The target is an Sm domain-containing protein from the TACK group: MEMSKYSEQDDMTAKNPLSVIFKHVGSTITVVLKSGEKYTGILSKVDNYMNLLIDEAIEEYGDKTTRYGRVLIRGNNILYIQLNKL

The starting binder is an antibody Fv: VH: QVQLVQSGAEVKKPGSSVKVSCKASGYTSNDYTDSWVRQAPGQGLEWMGRILPLFDTTNYAQKFQGRVTITADKSTSTAYMELSSLRSEDTAVYYCARNGLSLDGGGKTEYWGQGTTVTVSS VL: QSVLTQPPSASGTPGQRVTISCSGSSSNFRRSLFNWYQQLPGTAPKLLIYDNNKRPRGVPDRFSGSKSGTSASLAISGLQSEDEADYYCAAQKGPLSPWVFGGGIKLTVL

Folding the sequences together gives this model.
Amino acid sequence: MEMSKYSEQDDMTAKNPLSVIFKHVGSTITVVLKSGEKYTGILSKVDNYMNLLIDEAIEEYGDKTTRYGRVLIRGNNILYIQLNKL
Amino acid sequence: QVQLVQSGAEVKKPGSSVKVSCKASGYTSNDYTDSWVRQAPGQGLEWMGRILPLFDTTNYAQKFQGRVTITADKSTSTAYMELSSLRSEDTAVYYCARNGLSLDGGGKTEYWGQGTTVTVSS
Amino acid sequence: QSVLTQPPSASGTPGQRVTISCSGSSSNFRRSLFNWYQQLPGTAPKLLIYDNNKRPRGVPDRFSGSKSGTSASLAISGLQSEDEADYYCAAQKGPLSPWVFGGGIKLTVL
Repeated sequence: MEMSKYSEQDDMTAKNPLSVIFKHVGSTITVVLKSGEKYTGILSKVDNYMNLLIDEAIEEYGDKTTRYGRVLIRGNNILYIQLNKL
Repeated sequence: QVQLVQSGAEVKKPGSSVKVSCKASGYTSNDYTDSWVRQAPGQGLEWMGRILPLFDTTNYAQKFQGRVTITADKSTSTAYMELSSLRSEDTAVYYCARNGLSLDGGGKTEYWGQGTTVTVSS
Repeated sequence: QSVLTQPPSASGTPGQRVTISCSGSSSNFRRSLFNWYQQLPGTAPKLLIYDNNKRPRGVPDRFSGSKSGTSASLAISGLQSEDEADYYCAAQKGPLSPWVFGGGIKLTVL
């Protein structure tokens, strides 16, 4: 009981990168792909493979800006994610 | 090599419902949408809605909101479109179309089923 | 109430270049990506052009697309008798967004 309770509390306070991203569902994030595109929009869903569903997404690539609305970003294409403070 | 096969033609009475299936074979990715598009005799193409099975999210055209339900079974790679409260103007060929969302190496992938004729008559 | 308008028909002779147009009714189409579909009689539509000007694998380079403002064009060079079909434009704001189809245009090869 105490060991399980302490382990659960340690798990809850110890964050992996995916658990941090899950907490930003509903927030605006920025995702940069390995191919260079940059997407800014509202994080709607995320799964265990870091696939992201982004609402109201705006793509920036070079000097071009494109409004895509809702997009799916595959986790394996992500270079990095910028998360706003909650 | 990818093939979408739809269920067979149906004849329905007004006020009833129809459920059309669309099974993909040879498709190995999980990041796709399945859209449903219909075409009344002698008329153009009309988008009805889509499903993203990865997140089980749907989007329906306003015209069909409340009458259409699109579902998916990922284990069988099958999508379903159910249209309720049928009217004679729902007589059409119903197509499913699958769009891959990954652009890795091959560009856009889009596949269409052969179409399912639904006839609504009394 | 966004509408894509296509002329109901067009014609051309073998070997010629034909341009098929698609006009958006609203400034909202300025941000859209346009696709083009070929539909042979009794068959499902086939994607010819996506994202304004890109060709999927297997589509010959004699098919090309372009966008100007809220309007899109499909050009078919080296017209062949097999190109006789219905052609639809479609607009989409992104890969998960609703599709808006034009009314279609029947191309006759004389």

The site lies mostly on the target's strands, where L53 and L72 form a hydrophobic patch bordered by K45, D47, N51 and the loop arginines R70 and R74. Binder residues carry H: or L: for the heavy or light chain and are numbered sequentially along each, while unprefixed residues belong to the target. All structures and binding effects here are computed, not measured.

Step 1 combines K to G at position L:93 with P to A at position L:95, and the prediction is a loss for binding. In the parent sequence, the best design so far, these CDR-L3 residues only graze R67, Y68 and R70. The variant cannot be placed reliably. Adding glycine and removing proline may loosen the loop, though neither can be blamed alone.

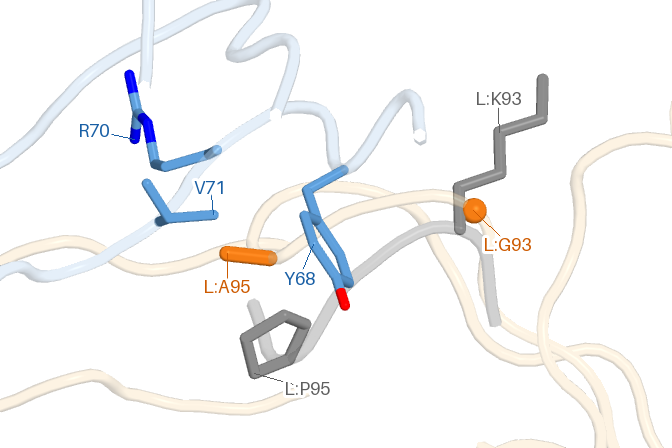
L:93 K to G and L:95 P to A, overlaid on the parent pose near Y68, R70 and V71, with old side chains gray, new ones orange and target residues blue. The close-ups each come from a single predicted structure, whose polar contacts are dashed; some don't hold up in repeat predictions, and the text doesn't count them.

In step 2, F to L at position H:55 is predicted to perform worse than the parent sequence. This CDR-H2 phenylalanine rests against K45, V46, D47, N51, L53 and L72. Leucine gives no dependable pose, probably because it cannot cover the surface that a flat ring does.

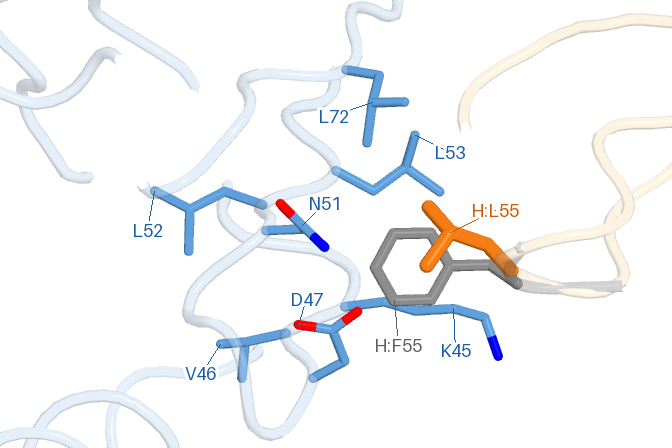
H:55 F to L, overlaid on the parent pose among K45, D47, L53 and L72.

Step 3, K to P at position L:93, appears to compromise modelled binding. The lysine's faint contacts with R67 and Y68 explain little, and the variant's placement is uncertain. Proline may constrain the backbone unfavorably.

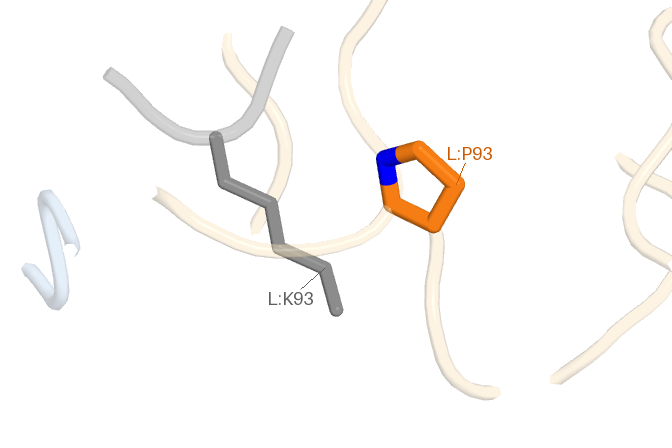
L:93 K to P, overlaid on the parent pose.

Step 4 pairs L to D at position H:54 with S to D at position H:102, which decreases predicted affinity. H:L54 lies against N51 and L72, while H:S102 just brushes R74. No clear pose emerges, but burying a carboxylate beside L72 could cost more than an acid near R74 repays.

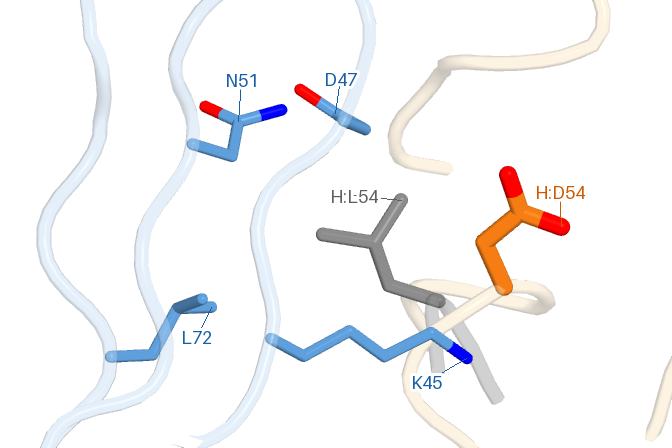
H:54 L to D, with K45, D47, N51 and L72.

The step 5 variant, K to M at position L:93, is expected to bind more weakly than the parent sequence. Methionine keeps much of lysine's length without its charge, yet the complex is unresolved. Simply removing a positive charge near R67 seems not to help.

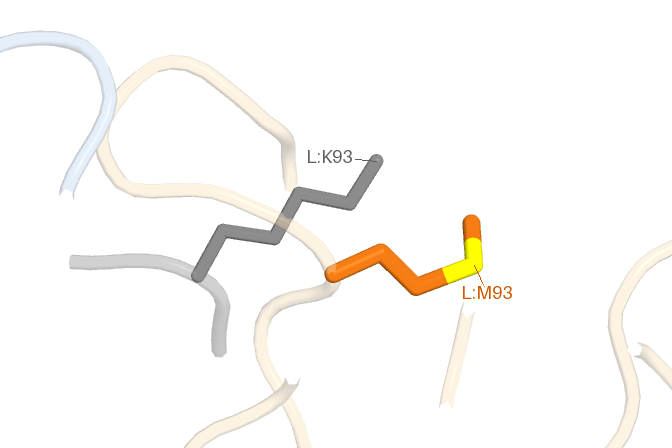
L:93 K to M, overlaid on the parent pose.

When step 6 introduces F to V at position H:55 and L to Q at position L:96, computed binding declines. Valine is much smaller than the ring covering the central patch, and glutamine puts a polar amide where leucine leans on R70 and V71. With no trustworthy pose, lost hydrophobic packing at either spot is a reasonable guess.

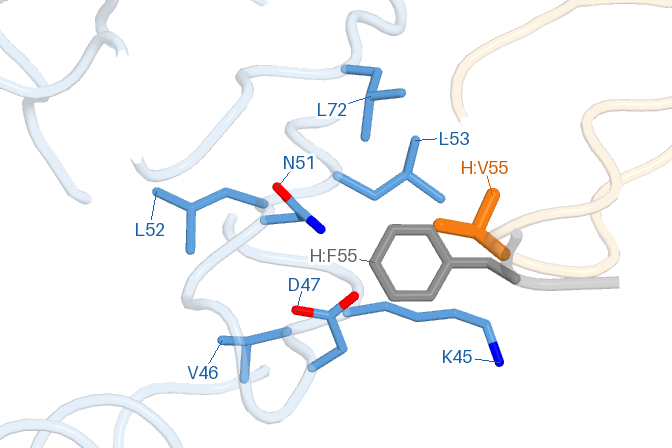
H:55 F to V, overlaid on the parent pose among K45, N51, L53 and L72.

Step 7 makes G to F at position L:94 and S to Y at position L:97, and I read the prediction as a loss for binding. Both small residues skim Y68 in the parent sequence. Rings could in principle stack on that tyrosine, but the variant finds no settled position, perhaps because the loop lacks room.

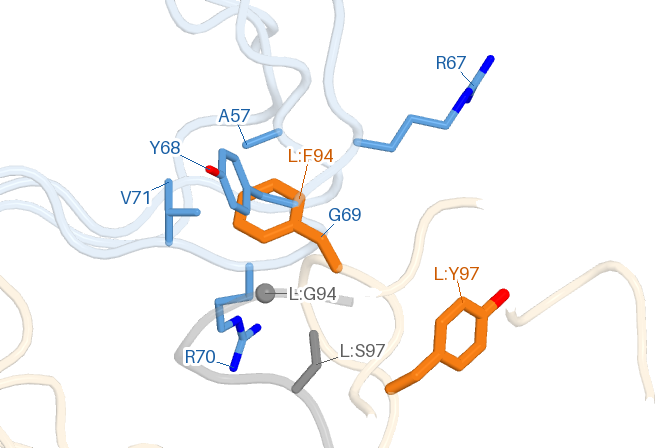
L:94 G to F and L:97 S to Y, overlaid on the parent pose near R67, Y68 and R70.

In step 8, D to W at position H:31 plus S to W at position L:97 performs worse in the model. H:D31, in CDR-H1, forms a salt bridge with R74 that tryptophan cannot make, and the other replacement adds bulk near Y68. The new geometry is uncertain, and either could be responsible.

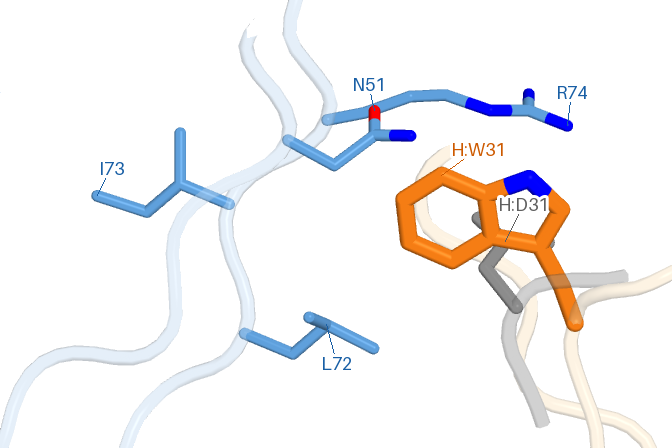
H:31 D to W, with N51, L72, I73 and R74.

Step 9, G to R at position L:94, appears to weaken predicted binding. The glycine hardly reaches Y68, and the arginine variant has no reliable placement. A long cation near R67 and R70 may be repelled, or the loop may need glycine's small size and flexibility.

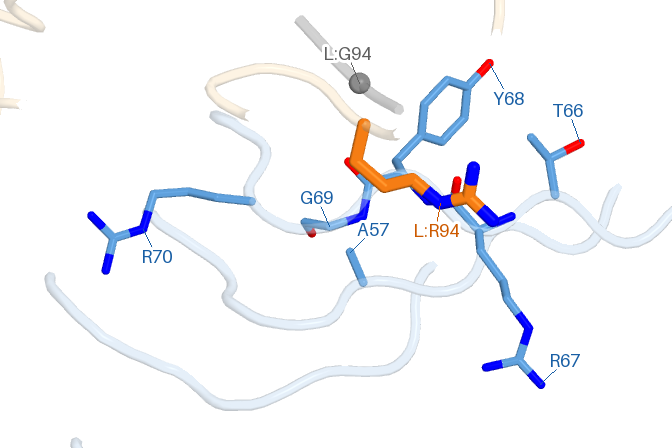
L:94 G to R, overlaid on the parent pose near R67, Y68 and R70.

In step 10, L to Y at position H:52 lowers computed affinity. The leucine meets L53 in a simple aliphatic contact. Tyrosine leaves the pose in doubt, and its longer, polar-tipped side chain plausibly crowds that spot.

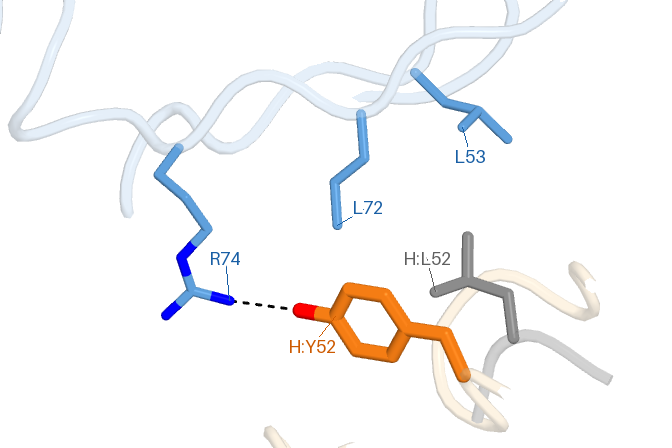
H:52 L to Y, with L53, L72 and R74.

Step 11 combines T to D at position H:57 with D to L at position H:104, and the variant is expected to bind far more strongly. H:T57 rests on K45, whereas H:D57 lies against L53 and R70 and forms a salt bridge with the latter. That may also ease repulsion between R70 and nearby H:R50. In CDR-H3, H:L104 settles against N77, which the aspartate only grazes.

Meanwhile, R74 trades its salt bridge with H:D31 for a hydrogen bond with H:N30. The gain cannot be divided between the replacements, and both enter the parent sequence.

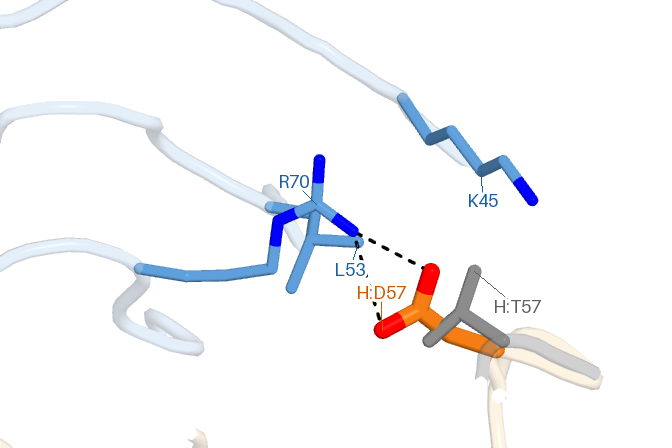
H:57 T to D, with K45, L53 and R70.

When step 12 introduces N to D at position H:30 and F to Y at position H:55, modelled binding declines sharply. In the parent sequence, H:N30 bonds to R74, and H:F55 now adds L52 and a backbone hydrogen bond with K45 to its earlier contacts. The variant cannot be positioned with confidence. The ring's snug site may not accept a hydroxyl, although the new acid could also be at fault.

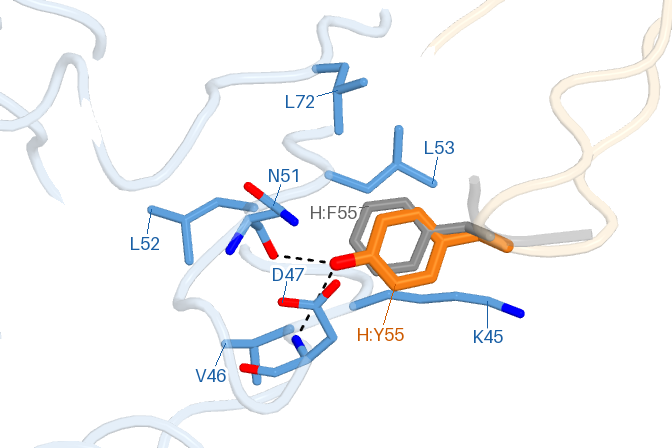
H:55 F to Y, with K45, D47, L52, L53 and L72.

Step 13, L to Y at position H:54 with L to N at position H:104, is a predicted loss for binding. Tyrosine gives up leucine's contacts with N51 and L72 to touch and hydrogen-bond to D47. Asparagine lets go of N77 and finds no steady partner. The H:D31 salt bridge to R74 returns, but these polar gains apparently do not repay the lost packing.

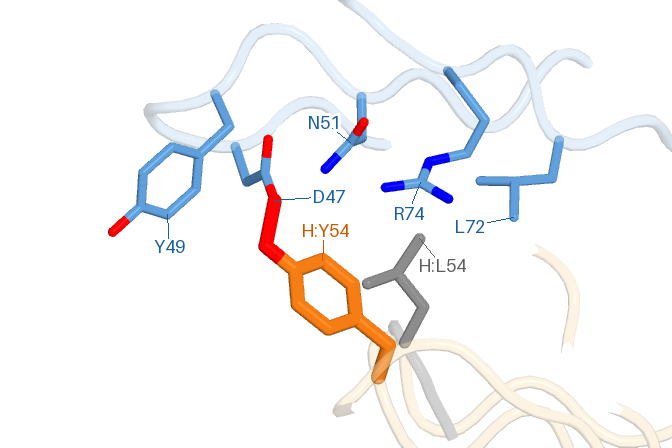
H:54 L to Y, with D47, N51, L72 and R74.

In step 14, K to E at position L:93 is predicted to outperform the parent sequence, and it is carried forward. Glutamate only brushes R67 and Y68, just as lysine does, so direct contacts do not explain the gain. Longer-range attraction to R67 is plausible. It would fit the losses with uncharged glycine, proline and methionine, though those come from an earlier parent sequence.

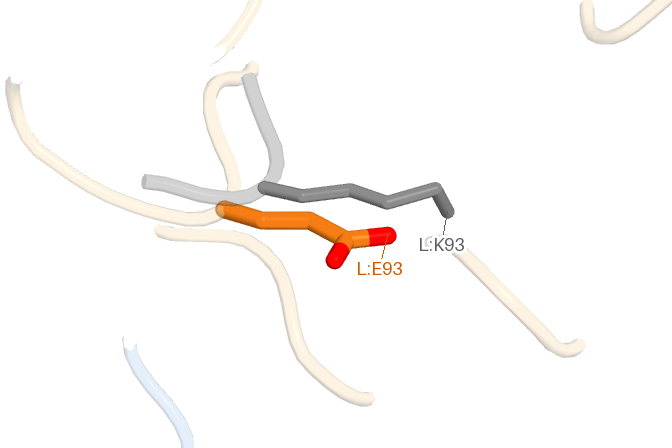
L:93 K to E in close-up.

Step 15, L to V at position H:101, appears to boost computed binding and joins the parent sequence. Both side chains sit against L72, so the contacts offer no clear reason. The smaller, beta-branched valine may fit more easily or steady CDR-H3.

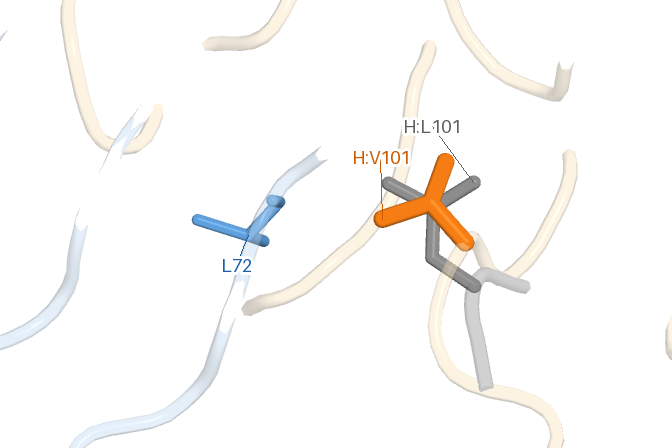
H:101 L to V, beside L72.

In step 16, L to W at position H:54 greatly decreases predicted affinity. Tryptophan keeps the contacts with N51 and L72 and adds a hydrogen bond to D47, while R74 switches from H:N30 back to H:D31. The bulky indole may disturb the surrounding fit. As with tyrosine here, an extra hydrogen bond does not guarantee a better design.

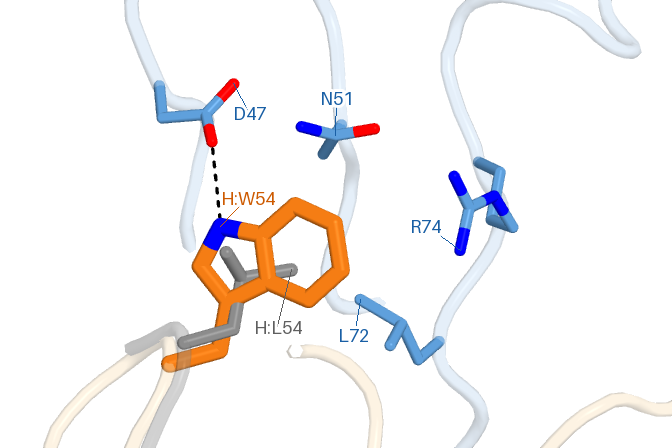
H:54 L to W, with D47, N51, L72 and R74.

The step 17 variant, D to L at position H:57, is expected to bind far more weakly than the parent sequence. Leucine still touches L53 but loses the packing and salt bridge with R70. H:F55 also loses its L52 contact and its backbone bond to K45. H:R50 is no longer close to R70, yet that relief seems insufficient. This lone replacement suggests that the aspartate helps seat the whole CDR-H2 loop.

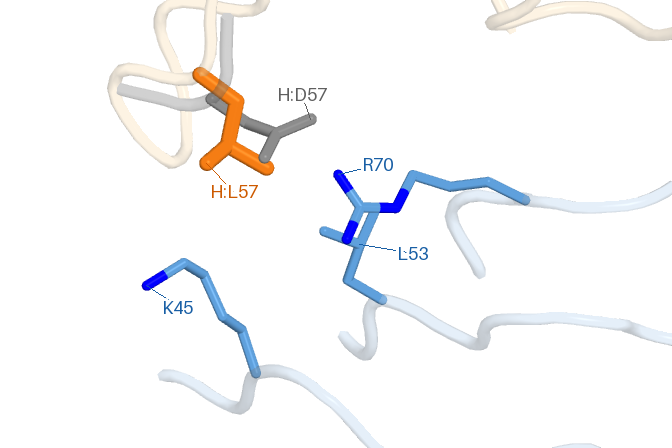
H:57 D to L, with K45, L53 and R70.

The best design comes from step 15, carries H:D57, H:V101, H:L104 and L:E93, and is predicted to bind far better than the start: VH: QVQLVQSGAEVKKPGSSVKVSCKASGYTSNDYTDSWVRQAPGQGLEWMGRILPLFDDTNYAQKFQGRVTITADKSTSTAYMELSSLRSEDTAVYYCARNGVSLLGGGKTEYWGQGTTVTVSS VL: QSVLTQPPSASGTPGQRVTISCSGSSSNFRRSLFNWYQQLPGTAPKLLIYDNNKRPRGVPDRFSGSKSGTSASLAISGLQSEDEADYYCAAQEGPLSPWVFGGGIKLTVL

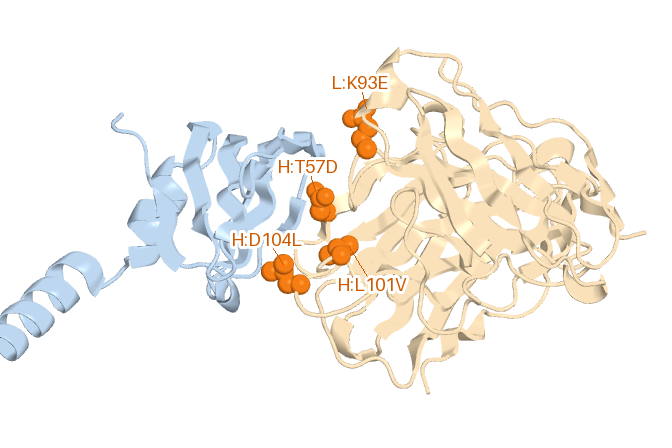
The whole final complex, with the target pale blue, the binder pale orange and side chains that differ from the start as orange spheres.

The predictions favor a hydrophobic CDR-H2 over the target's L53 and L72, with phenylalanine at H:55 and leucines at H:52 and H:54, anchored by an aspartate at H:57 that pairs with R70. Around that core, they prefer a compact valine at H:101 and a glutamate at L:93 near R67. The best design also has H:L104 against N77, L:L96 against R70 and V71, and H:N30 and H:D31 beside R74, although these positions are only tested in paired replacements.

They disfavor shrinking H:F55, putting large rings at H:52 or H:54, and swapping the H:57 acid for a hydrophobe. Adding bulk or positive charge to CDR-L3, or altering its glycines and prolines, also fares poorly. In these models, the target wants closely fitted hydrophobic side chains at the center and well-placed acids toward the arginines at its rim.